# A nanobody against an anti-sigma factor antagonist

The target was the anti-sigma factor antagonist from Amycolatopsis thermoflava.

Target sequence: MEGSERQREWPQDVWDVAAVTVEHVDTIVVVTARGDFDLVTVPRLRAALAQALAGEPSPAVLVVDLTEVTFFGAAAMAALLEAGEIGGESTELRLAASEQSQRFLRIGGLDQIFTLYRSLEGALST

Starting nanobody, numbered sequentially rather than by an antibody scheme: DVQLVESGGGVVQPGGSLRLSCVASGYTIRFYRNGWYRQAPGKEREKVAHIWGFFPGKYADSAKGRFTISRDESKNTVYLQMNSLRPEDTAAYYCRAFHFATRKAYWGQGTLVTVSS

Structure prediction before any mutation:
Amino acid sequence: MEGSERQREWPQDVWDVAAVTVEHVDTIVVVTARGDFDLVTVPRLRAALAQALAGEPSPAVLVVDLTEVTFFGAAAMAALLEAGEIGGESTELRLAASEQSQRFLRIGGLDQIFTLYRSLEGALST
Amino acid sequence: DVQLVESGGGVVQPGGSLRLSCVASGYTIRFYRNGWYRQAPGKEREKVAHIWGFFPGKYADSAKGRFTISRDESKNTVYLQMNSLRPEDTAAYYCRAFHFATRKAYWGQGTLVTVSS
Repeated sequence: MEGSERQREWPQDVWDVAAVTVEHVDTIVVVTARGDFDLVTVPRLRAALAQALAGEPSPAVLVVDLTEVTFFGAAAMAALLEAGEIGGESTELRLAASEQSQRFLRIGGLDQIFTLYRSLEGALST
Repeated sequence: DVQLVESGGGVVQPGGSLRLSCVASGYTIRFYRNGWYRQAPGKEREKVAHIWGFFPGKYADSAKGRFTISRDESKNTVYLQMNSLRPEDTAAYYCRAFHFATRKAYWGQGTLVTVSS
């Protein structure tokens, strides 16, 4: 009664604007983002990218899965460019994005910088 | 297809200045990490500076405060302004472009800088 309504409201309503996770798939590090990334929420994406790149050894491939992103503003695009600078030439950065998100990335010119994949599976299989 | 052509090297007295230029063709410099490297006789090639995205240029310790990397996208050109030159700056200077998506690097042929009395 009391517990189920309270738990459902709190986790979903307050914290679910944006989520970012980091996981390892074999030798590839995957940063998965979901939701809206604006000035308020981008810091968690930036932190996850920095964490993924700080591993020892640093990863040879980092996949950023944006397929469930609903909004990706200029600050979020800057975070991806920062990840490129941090990873340098030692880490290959790949972006998985929905058709809609790829349109945002192309407007920002990121398709000229990074390889875009239509799915996470595509980004992992090369 | 991608080409980088350096110019602006020469002989200069200690304390002098030079501006190196790197004209790029076959690609748009905006989408690449651009940099300058140098190699003095008998030494390994070393990074001098690079510029990427909207971020400030980054410099080797030996270049900080004296050299400035910049770019002009309308001319598809990367610059290295070298001030307060010293004899130890004598080297061949190379521009380099790196593309993240293809992971290919491209080098110019180099331009010689000699700092001597």

Every structure and outcome here was computed, not measured, with each design judged at its predicted interface.

## The acidic loop and its neighboring helix

We began in the nanobody's CDR3 with R103→S, and predicted binding was weaker. Arginine had hydrogen-bonded to the backbone of target E89 and T91 and lain against E92. Serine, probably too short, made no lasting contact.

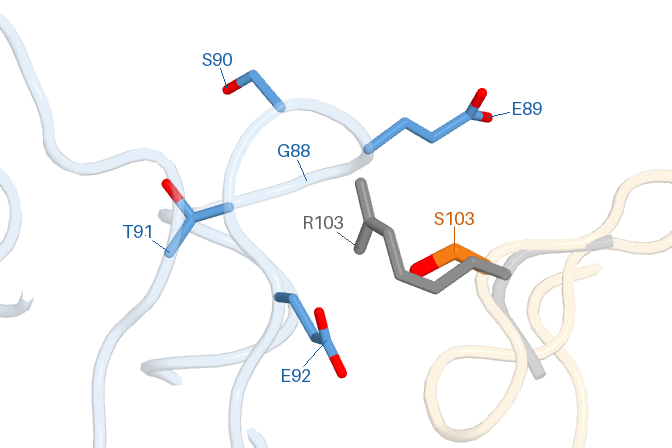
R103→S beside target E89, T91 and E92, with the old side chain gray, the new one orange and target residues blue. Dashes in these pictures mark polar contacts in a single prediction; the discussion ignores those that don't recur across predictions.

R96→L, also in CDR3, was expected to reduce affinity. The arginine had formed a salt bridge with E89 in the target's loop. Leucine, with no charge to offer, only grazed that glutamate.

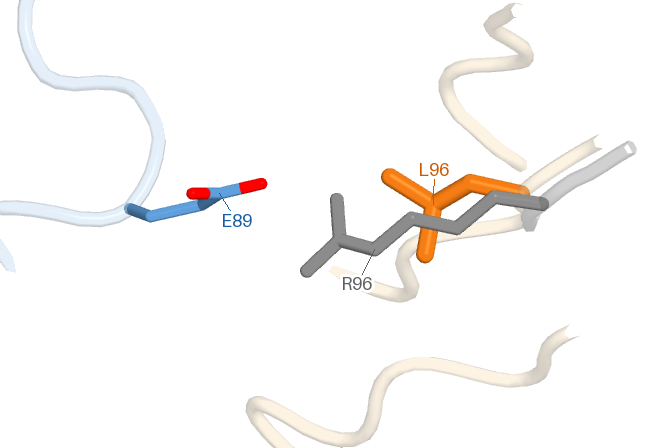
R96→L near target E89.

Over in CDR2, F55→I left predicted binding about the same. Like phenylalanine, isoleucine rested against the target's helical L81 and E82, suggesting that a ring was optional here. Neighboring contacts shifted, including the loss of binder K58's salt bridge to target E85. The starting design remained the running best.

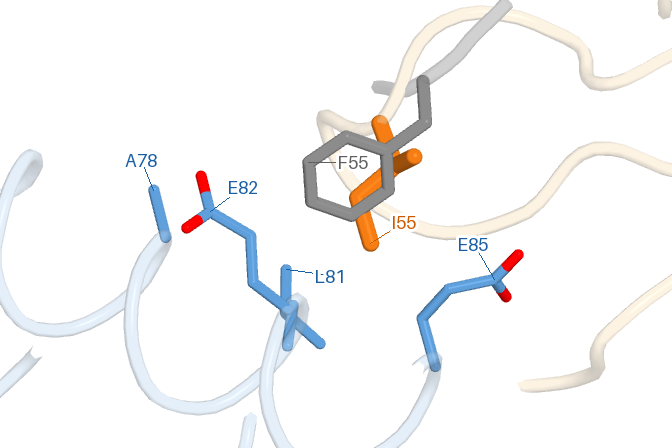
F55→I with target L81, E82 and E85.

Back in CDR3, R103→Y made the nanobody less likely to bind, by the model. Tyrosine lay along target E89, T91 and E92 and hydrogen-bonded to the backbone from T91 to L93, although binder F100 lost touch with target I113. So contact alone was not enough. Both serine and tyrosine lacked arginine's positive charge, which plausibly suited this acidic stretch.

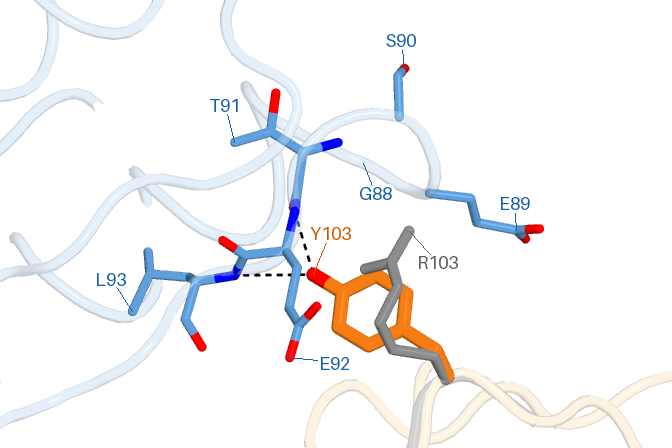
R103→Y along target residues G88 to L93.

The next step, F54→Y in CDR2, made no real difference to expected affinity. The ring traded target L81 for A78, a turn away on the same helix. One nonpolar contact apparently stood in for another, and the replacement was not kept.

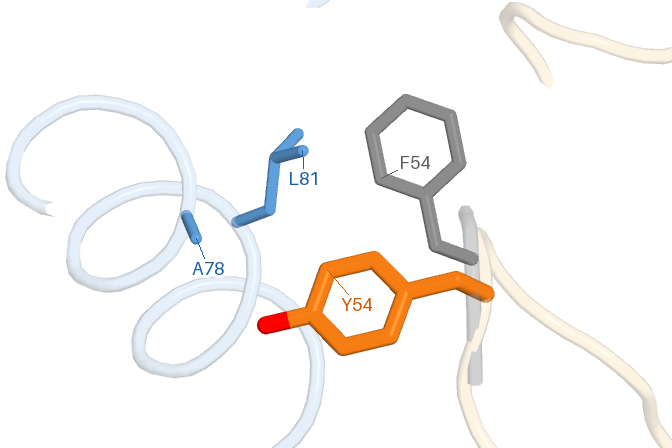
F54→Y beside target A78 and L81.

## Around target I113 and E85

With F100→V in CDR3, the design was expected to be a weaker binder. Phenylalanine had spanned target G84, G88, I113 and F114, whereas valine reached only F114. Glycines have no side chain, so they leave backbone exposed that a flat ring can cover.

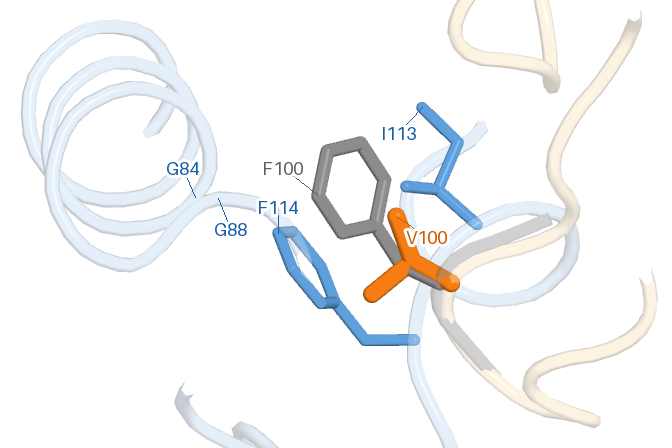
F100→V with target G84, G88, I113 and F114.

In CDR1, F31→Q was expected to reduce affinity sharply. The ring had sat against target Q112 and I113. Glutamine stayed with Q112 and added a hydrogen bond to it, but both this residue and binder F100 lost contact with I113. The new bond seemed poor compensation for uncovering a hydrophobic side chain.

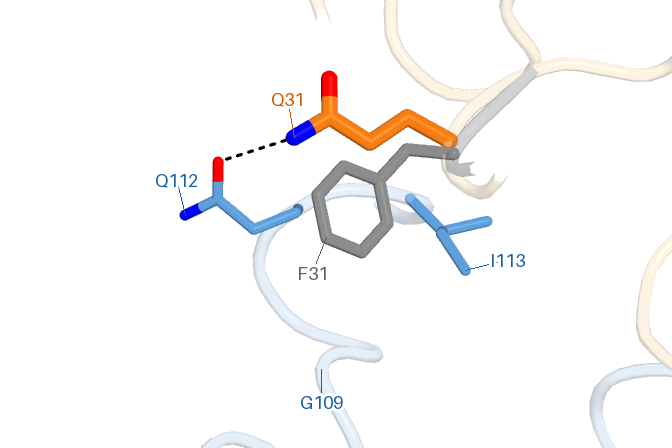
F31→Q near target Q112 and I113.

Predicted binding was essentially unchanged by H50→R in CDR2. Histidine had leaned on target E85 and hydrogen-bonded to it, and arginine made a salt bridge instead. Either seemed an adequate partner, so histidine stayed.

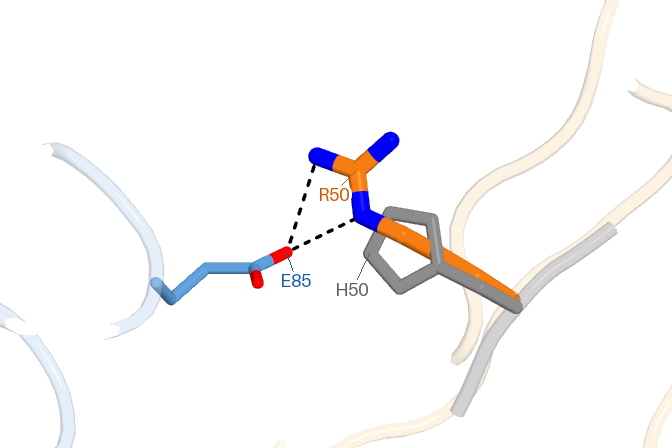
H50→R facing target E85.

After F100→I, the nanobody was far less likely to bind, by the model. Like valine, isoleucine kept only target F114, giving up G84, G88 and I113. Being hydrophobic was apparently insufficient, though the contacts did not explain why the penalty exceeded valine's.

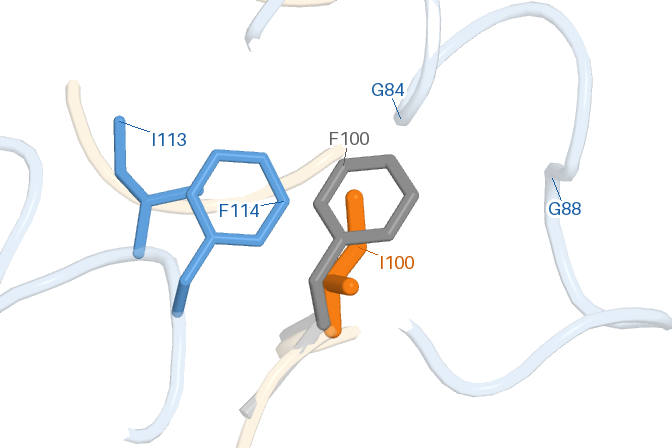
F100→I with target G84, G88, I113 and F114.

At the same position, F100→H was expected to enhance affinity, and it became the running best. Histidine held on to target G84 and F114 while releasing G88 and I113. Elsewhere, binder R33 gained contact with target E89, and binder A101 made a backbone hydrogen bond to target T115, though that bond had also appeared in steps that brought no gain. A flat ring seemed to suit this site, but the contacts left histidine's advantage over phenylalanine unclear.

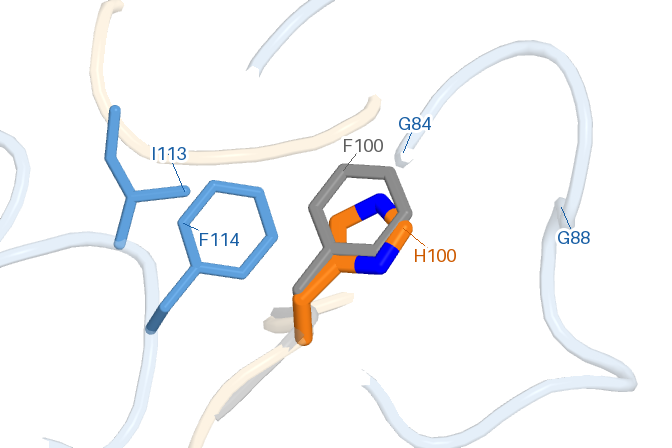
F100→H with target G84, G88, I113 and F114.

## The helix face at L81

Now with H100 in place, W52→K in CDR2 made predicted binding much weaker. Tryptophan had covered target L81, G84, E85 and I113 and hydrogen-bonded to the L81 backbone. With lysine, the model could not place the nanobody reliably, so there were no new contacts to interpret. A flexible, charged chain was presumably a poor match for this partly hydrophobic patch.

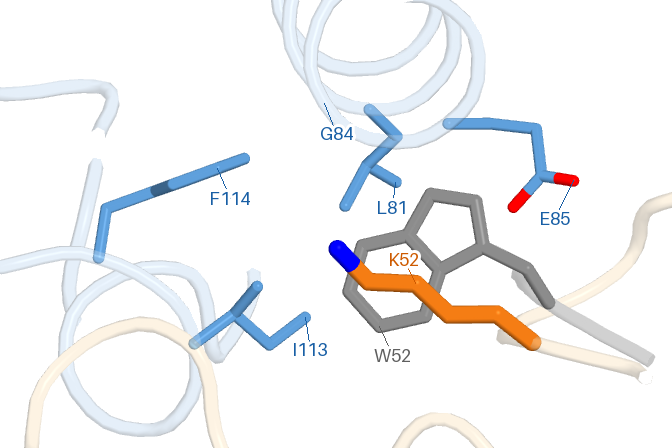
W52→K at the site of target L81, G84, E85 and I113.

W52→S also gave a design expected to be a weaker binder. Serine hydrogen-bonded to target E85 but lost the ring's broad coverage. Binder H100 picked up contacts with target L93, apparently not enough to make up the loss.

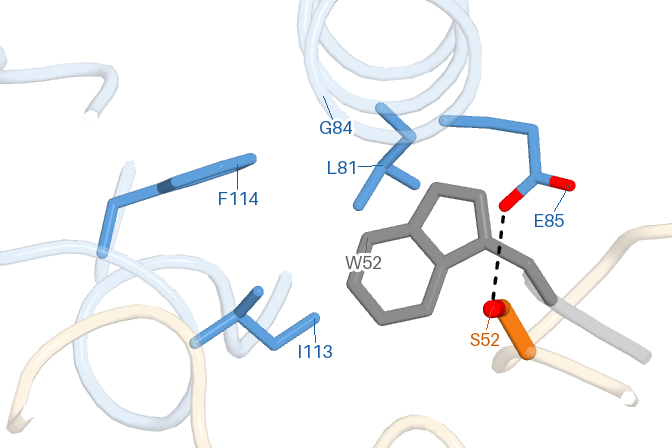
W52→S with target L81, G84, E85 and I113.

With W52→F, predicted binding was stronger, and this replacement joined H100 in the running best. Phenylalanine covered the same target residues as tryptophan, without the hydrogen bond to L81. Taken together, these steps suggested that aromatic coverage mattered more than that bond. The smaller ring may have fitted more comfortably, though the contacts did not establish this.

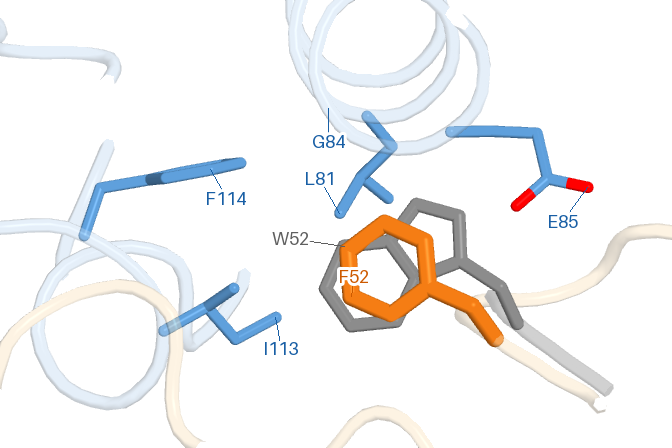
W52→F with target L81, G84, E85 and I113.

## The side chains facing E85 and Q112

H50→K, made on that new running best, was expected to reduce affinity. Lysine failed to keep histidine's hold on target E85, and binder R33 lost a hydrogen bond to the E85 backbone. Arginine had engaged this glutamate and been tolerated in the earlier background, so actually pairing with it probably mattered more than simply carrying a positive charge.

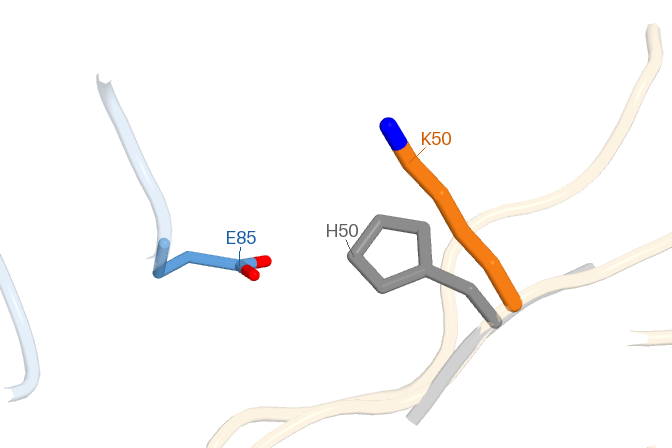
H50→K near target E85.

For F31→Y, expected affinity hardly moved, and the running best stood. Tyrosine preserved the contacts with target Q112 and I113, and its hydroxyl found no new hydrogen bond. Set beside the glutamine result, this suggested that the ring was the useful feature.

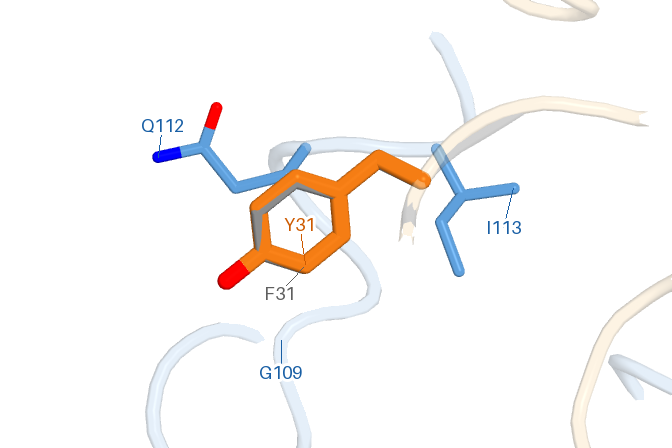
F31→Y near target Q112 and I113.

## What this target wants from a binder

The best design overall carried F100→H and W52→F. Its interface was predicted with confidence, and it was expected to be a much stronger binder than the starting nanobody.

Final sequence: DVQLVESGGGVVQPGGSLRLSCVASGYTIRFYRNGWYRQAPGKEREKVAHIFGFFPGKYADSAKGRFTISRDESKNTVYLQMNSLRPEDTAAYYCRAFHHATRKAYWGQGTLVTVSS

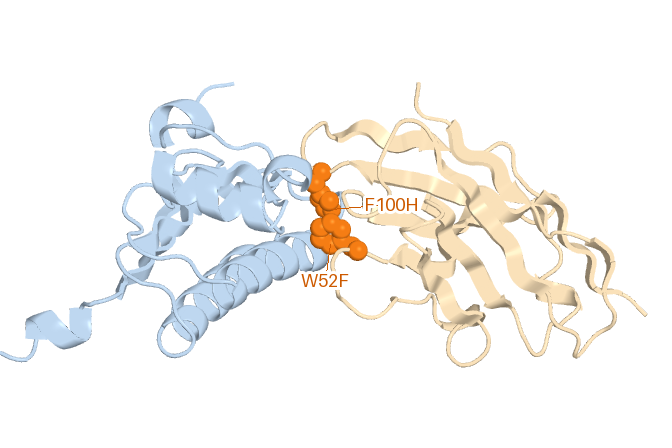
The whole final complex, with the target pale blue, the binder pale orange and the side chains that differ from the start as orange spheres.

The predictions favored rings over the target's hydrophobic surface: phenylalanine or tyrosine at binder position 31 against Q112 and I113, phenylalanine at 52 across L81, G84, E85 and I113, and histidine at 100, which in the final design rested against F114. Binder positions 54 and 55 tolerated the conservative replacements tried.

For the target's glutamates, they favored well-placed basic or hydrogen-bonding partners: arginine at binder position 96 for E89, arginine at 103 along E89 to E92, and histidine or arginine at 50 for E85. Binder R33 and K58 also formed salt bridges with target E85, while binder H99 and A101 hydrogen-bonded along target Q112 to T115, but those positions were never varied.

The predictions argued against valine or isoleucine at binder position 100, glutamine at 31, serine or lysine at 52, lysine at 50, and giving up the arginine at 96 or 103. Above all, they did not favor trading a well-seated ring for a polar side chain without one, even when it brought a new hydrogen bond.